The starting design was a 94-residue minibinder that lay with its second and third helices against a largely helical DNA-binding protein from Pseudomonas.

Target sequence: MADLIKGLGGPRTAQQELFYGLEDSAAILGWSVIELKDMASKSNESQSAFFMKICKMLNAEQDKLRVYAAEVKTGTIVRAKPE

Starting binder sequence: NRPGETPEERQRRFEFYLGLFRASSSGFIDFIRRSARTETFSLDKILYFVASNAAFLVELAQIAPDDEAVIEFFQEFFKNFAEASALILKFPLD

Binder helix 2 ran along the target from E17 to M39, and the following loop met target Q47, F50 and F51. Helix 3 laid mostly nonpolar side chains against target F50, I54, M57, L58 and L65. All structures and effects described here were computed, not measured, and real binding may differ.

Relative to the starting design, D66G probably bound better. This binder loop position only grazed target F50 before and after, so the contacts did not explain the gain, though glycine may have eased the turn into helix 3. The mutant became the running best.

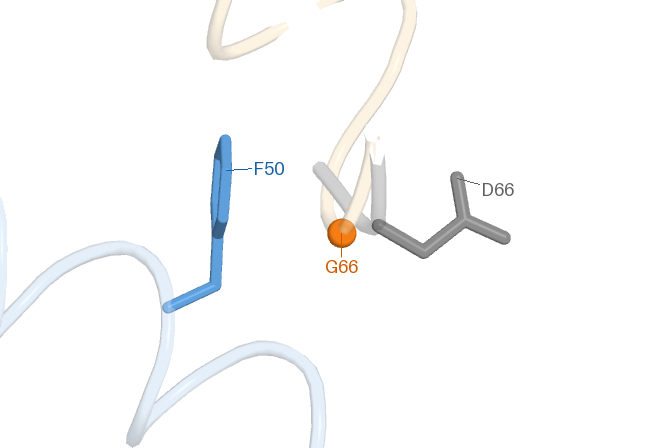
The D66G swap beside target F50, with the old side chain in gray, the new residue in orange and target residues in blue. Here and below, any dashes link polar atoms that lie close in one sampled model; the discussion ignores those that don't recur across predictions.

Within the binder, the F77L/S85G change decreased predicted affinity and was dropped. Both helix 3 positions lost light contacts, F77 with target L29 and S85 with target L65 and Y68. Thinner packing or a helix loosened by glycine could have been responsible.

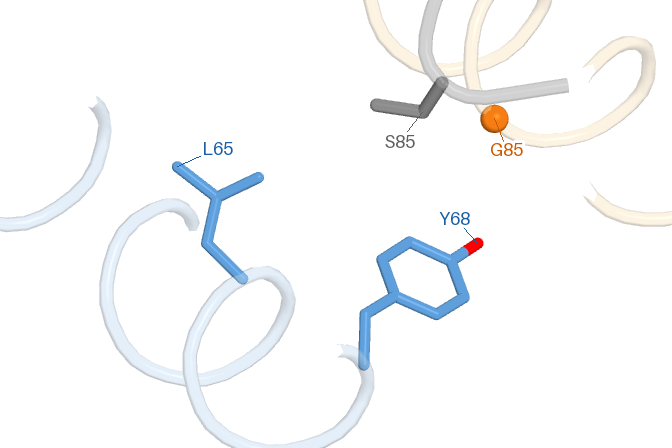
The S85G swap with target L65 and Y68.

Under A61K/F81I, the computed affinity moved sharply downward, and the pair was set aside. Binder A61 in helix 2 had rested against target F50, and F81 in helix 3 against target L65. The mutant could not be placed reliably on the target, leaving no new contacts to interpret.

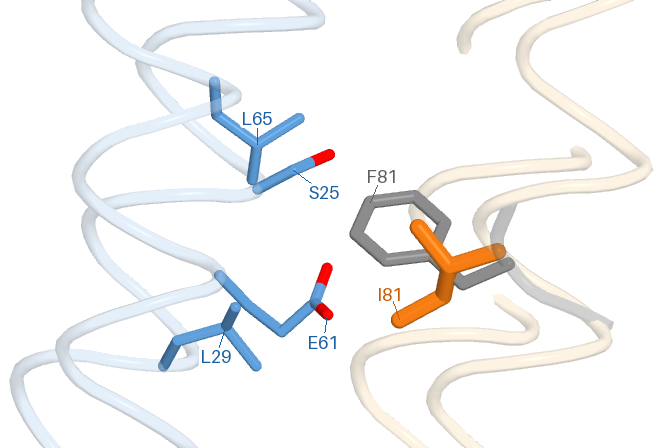
The F81I swap, laid onto the earlier pose, with target S25, L29, E61 and L65.

Per the model, binding after F78L moved far upward, making this the running best. Leucine in helix 3 met the same target residues as phenylalanine: M57, L58 and E61. Binder F74 now reached target L58, while binder Q62 lost its hydrogen bond to target E35. The smaller side chain may have let this part of the helix settle more snugly.

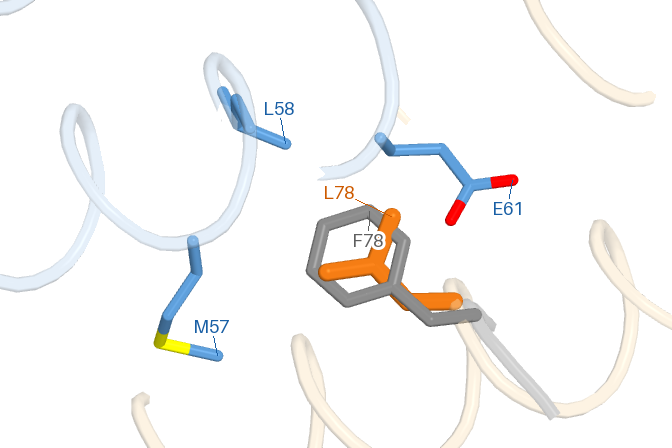
The F78L swap with target M57, L58 and E61.

Probably, I46F/I88A left the binder holding the target more tightly, and both swaps were kept. Binder I46 in helix 2 had made no lasting contact, whereas phenylalanine reached target S25. In helix 3, I88 had pressed against target L18 and L22; alanine only brushed target L18 and R79, but binder L93 picked up L18. The new contacts may have outweighed the loss, although neither swap was tested alone.

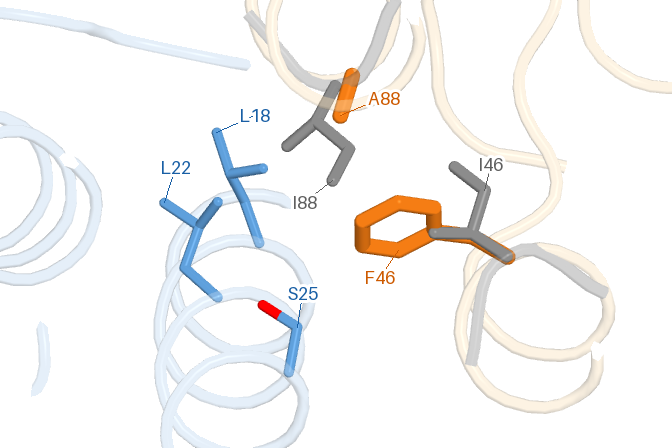
The I88A and I46F swaps with target L18, L22 and S25.

Relative to the running best, L43S/D67E probably bound far worse and was discarded. Binder L43 in helix 2 had covered target E17 and G21, while serine scarcely reached E17. Loop position 67 stayed acidic and marginal to target F50. Lost nonpolar bulk at position 43 was therefore the likelier cause.

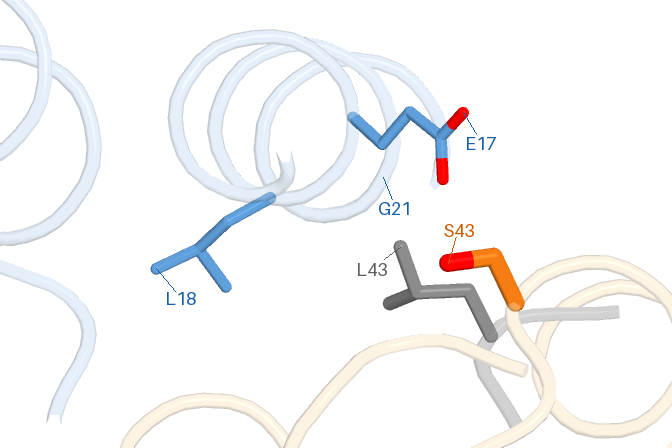
The L43S swap with target E17, L18 and G21.

The Q62R/F81V change increased the binder's predicted affinity and was carried forward. Arginine in helix 2 retained glutamine's contact with target M39 and added a salt bridge to target E35. Valine in helix 3 kept target E61 and L65 but gave up S25 and L29, while binder L78 reached target L29 and binder S85 settled against target Y68. Charge pairing, repacking or both could have supplied the gain.

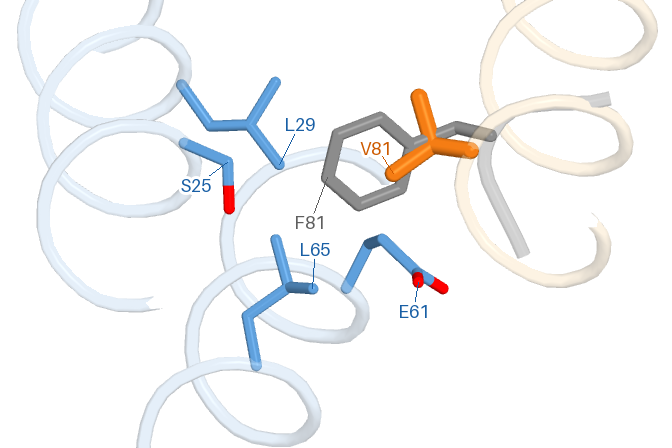
The F81V swap with target S25, L29, E61 and L65.

Under V50W/P65V, the modelled affinity fell steeply, and neither swap was kept. The binder shifted on the target: position 50 in helix 2 left target I28 for L29, L58 and E61, and loop position 65 left target Q47, F50 and F51 for L18. Binder F46, A51 and F77 also lost contacts. Tryptophan may have been too large for the original fit, or proline may have been needed to shape the loop.

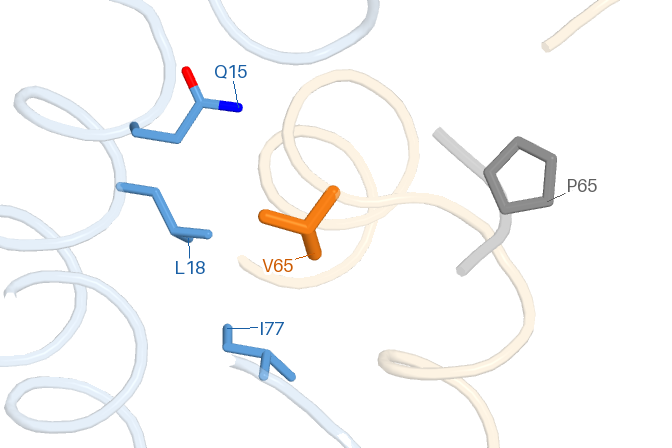
The P65V swap, with the old binder laid onto the new pose, near target Q15, L18 and I77.

Per the model, binding after A51L moved neither up nor down appreciably, so alanine stayed. Both side chains lay against target I28 from helix 2, and binder L47 gained target G21. The site apparently had room for more bulk without rewarding it.

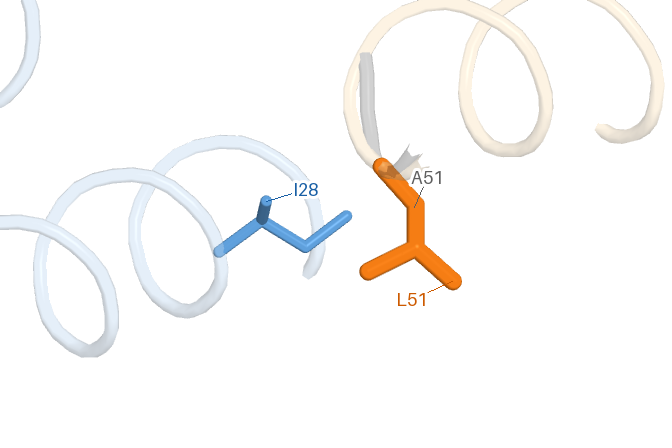
The A51L swap with target I28.

Probably, I71Y left the binder attached about as tightly, and isoleucine was retained. Tyrosine in helix 3 kept target K53, I54 and M57 but lost F50, as did binder A61 and P65. Binder F74 gained target L36, so the larger ring seemed to redistribute the packing without improving it.

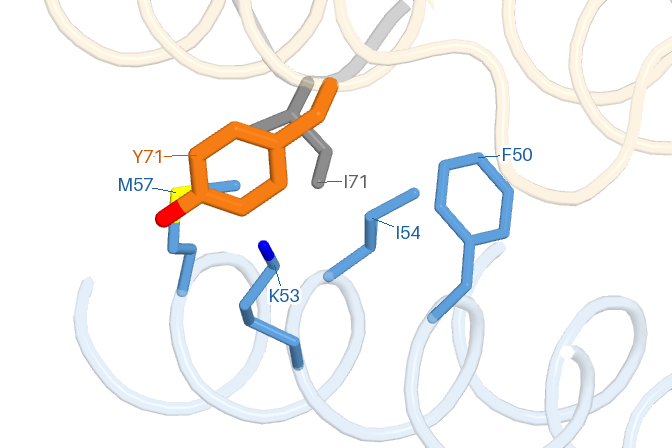
The I71Y swap with target F50, K53, I54 and M57.

Relative to the running best, L78I probably bound about the same and was not adopted. Isoleucine preserved the contacts with target M57, L58 and E61 and lost the one with L29, suggesting that this last contact mattered little.

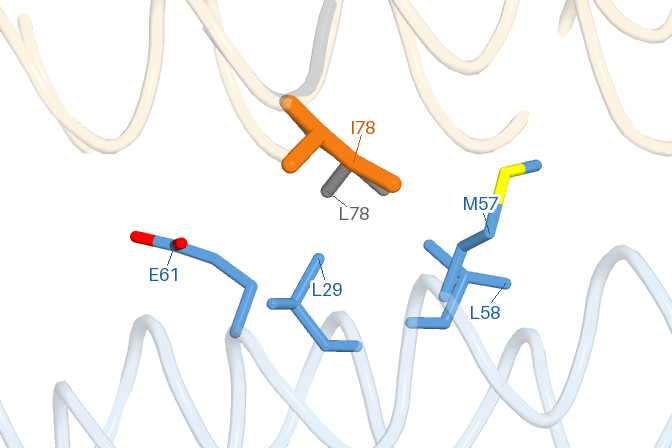
The L78I swap with target L29, M57, L58 and E61.

Within the binder, the A54H/L78N change greatly decreased expected affinity and was rejected. Binder A54 in helix 2 had skimmed target I28, W31 and S32; histidine hydrogen-bonded to S32, which binder V58 no longer touched. Asparagine at 78 stayed against target E61 but exchanged the packing with L29, M57 and L58 for a hydrogen bond to the M57 backbone. Burying an amide among nonpolar residues was plausibly costly, though crowding by histidine could also have contributed.

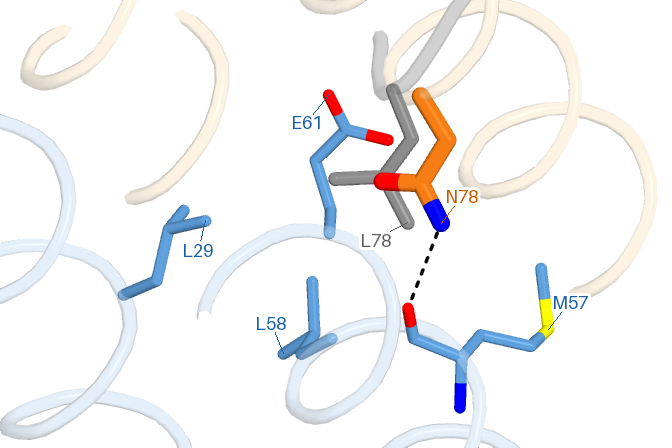
The L78N swap with target L29, M57, L58 and E61.

Under V58I/L78M, the computed affinity hardly moved, and the running best stood. Position 58 in helix 2 kept target S32 and E35 but lost W31, while methionine at 78 kept target M57, L58 and E61 but lost L29. Both swaps preserved nonpolar character, which may explain the tolerance.

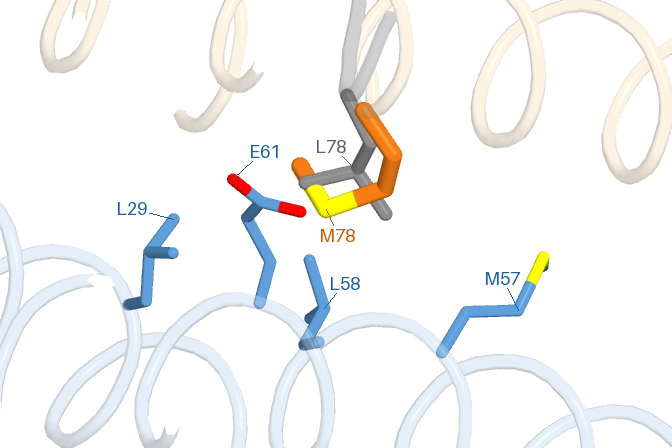
The L78M swap with target L29, M57, L58 and E61.

Per the model, binding after L43F stayed about level with the running best, and leucine remained. The ring covered target L18, G21 and L22 in place of E17 and L18. Any benefit may have been offset in helix 3, where binder V81 and S85 lost target L65 and Y68, respectively.

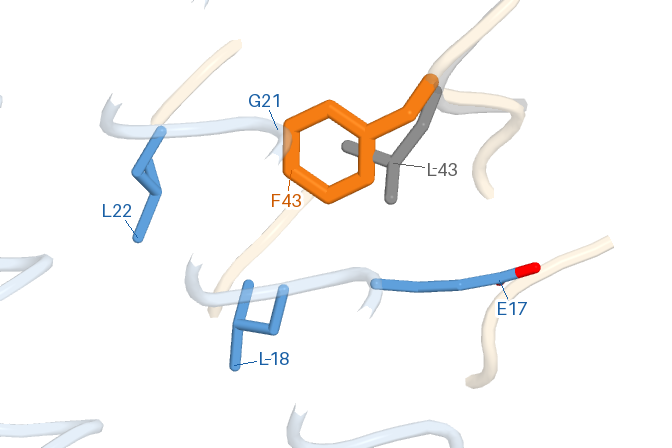
The L43F swap with target E17, L18, G21 and L22.

Probably, L43M left the binder gripping the target about as tightly, and it was not kept. Methionine retained target L18 and traded E17 for G21. Taken with the phenylalanine and serine mutants, this suggested that position 43 needed a sizeable nonpolar side chain more than a particular shape.

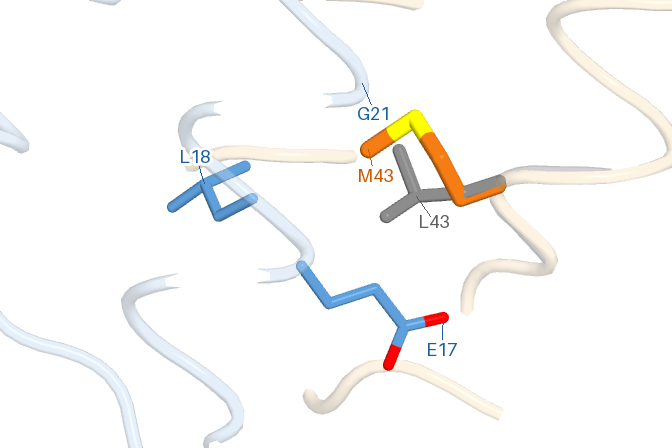
The L43M swap with target E17, L18 and G21.

Relative to the running best, F46Y probably bound much the same, so phenylalanine stayed. Tyrosine kept the contact with target S25 and added a hydrogen bond to it, while binder A51 lost target I28. Such a bond replaces bonds to water and may have brought little net benefit.

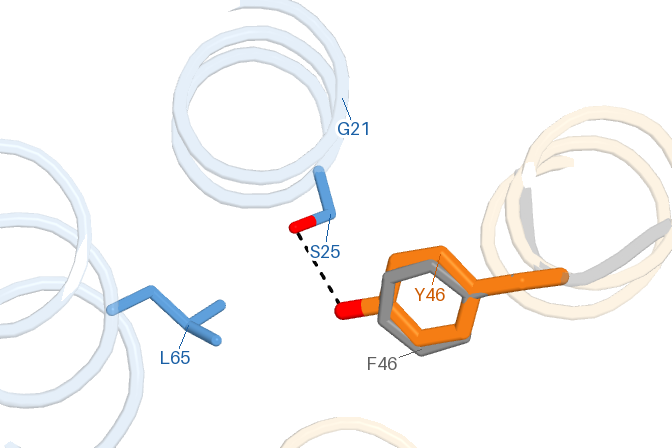
The F46Y swap with target G21, S25 and L65.

The A51T/L78I change did not appreciably alter the binder's predicted affinity and was left behind. Threonine touched target I28 more lightly than alanine had, and isoleucine again held target M57, L58 and E61 without L29. This agreed with the tolerance seen separately at both positions.

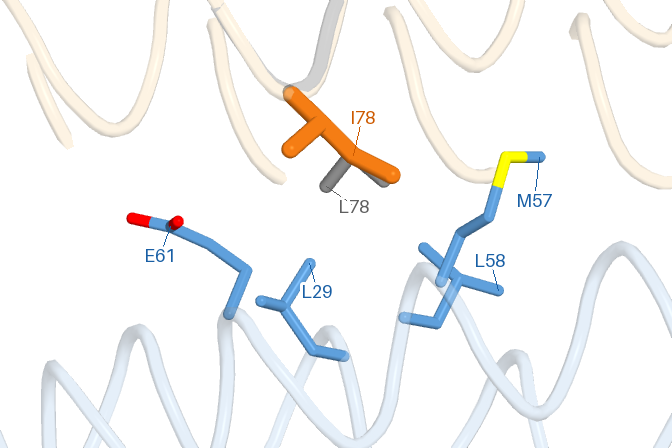
The L78I swap of this pair with target L29, M57, L58 and E61.

Under A61K, the modelled affinity moved far downward, and alanine was retained. Where alanine had met target F50, lysine extended among target L36, F51 and I54, and binder P65 and V70 lost their hold on F50. A long, charged side chain apparently did not suit this nonpolar patch. This swap alone could have accounted for the earlier A61K/F81I result.

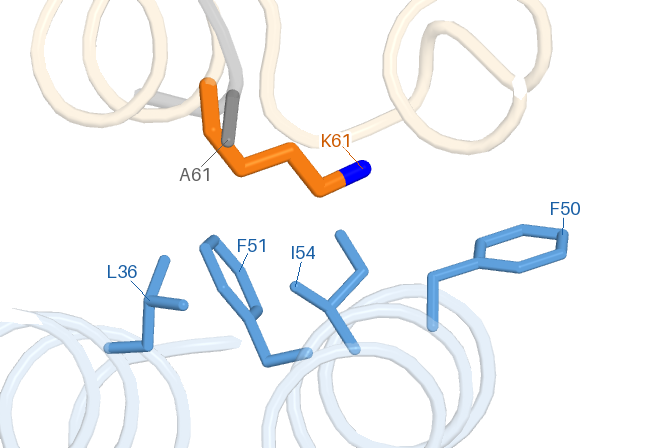
The A61K swap with target L36, F50, F51 and I54.

Per the model, binding after L78F/A82M moved neither up nor down to any real extent, and the pair was not adopted. Phenylalanine kept target M57, L58 and E61 but lost L29. One helical turn along, A82 had only grazed target E61 and K64, whereas methionine lay against both and reached Y68. Given the large predicted gain from F78L, methionine may have offset a penalty, or the intervening swaps may have made phenylalanine acceptable.

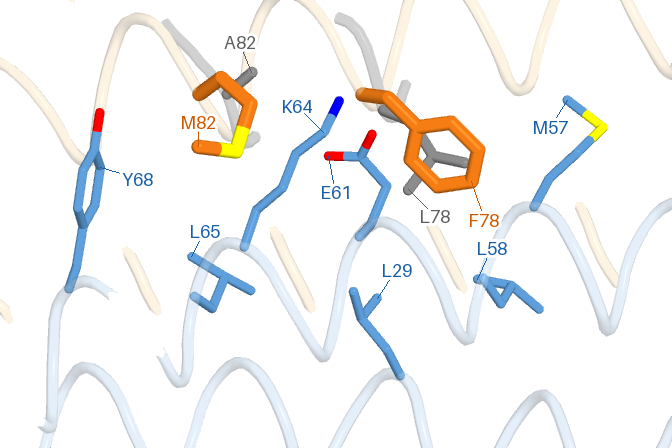
The L78F and A82M swaps with target L29, M57, L58, E61, K64, L65 and Y68.

The best design overall carried I46F/Q62R/D66G/F78L/F81V/I88A. It was predicted to bind far better than the starting design, with a confidently modelled interface.

Final binder sequence: NRPGETPEERQRRFEFYLGLFRASSSGFIDFIRRSARTETFSLDKFLYFVASNAAFLVELARIAPGDEAVIEFFQEFLKNVAEASALALKFPLD

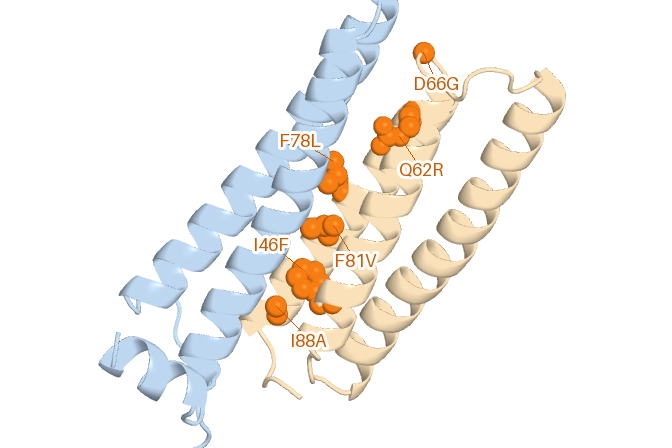
The whole final complex, with the target in pale blue, the binder in pale orange and side chains that differ from the start as orange spheres.

Overall, the predictions favored a mostly nonpolar face spread across two binder helices. On helix 3, I71, F74 and L78 covered the target patch around I54, M57 and L58. Position 78 suited a medium-sized nonpolar side chain, with leucine, isoleucine and methionine faring alike. On helix 2, the favored designs had a sizeable nonpolar residue at 43 near target L18, an aromatic ring at 46 against target S25, valine or isoleucine at 58, and alanine at 61 beside target F50. Arginine at 62, opposite target E35, and smaller residues at 81 and 88 were also favored, although these, like the ring at 46, arrived only in paired swaps. The connecting loop did well with proline at 65 and glycine at 66.

The clearest thing to avoid, according to the predictions, was lysine at binder position 61. Paired swaps also argued against serine at 43, tryptophan at 50 together with loss of the loop proline, and histidine at 54 together with asparagine at 78. Added hydrogen bonds brought no evident predicted gain, whereas the favored designs kept the target's nonpolar surface covered with side chains that fitted it.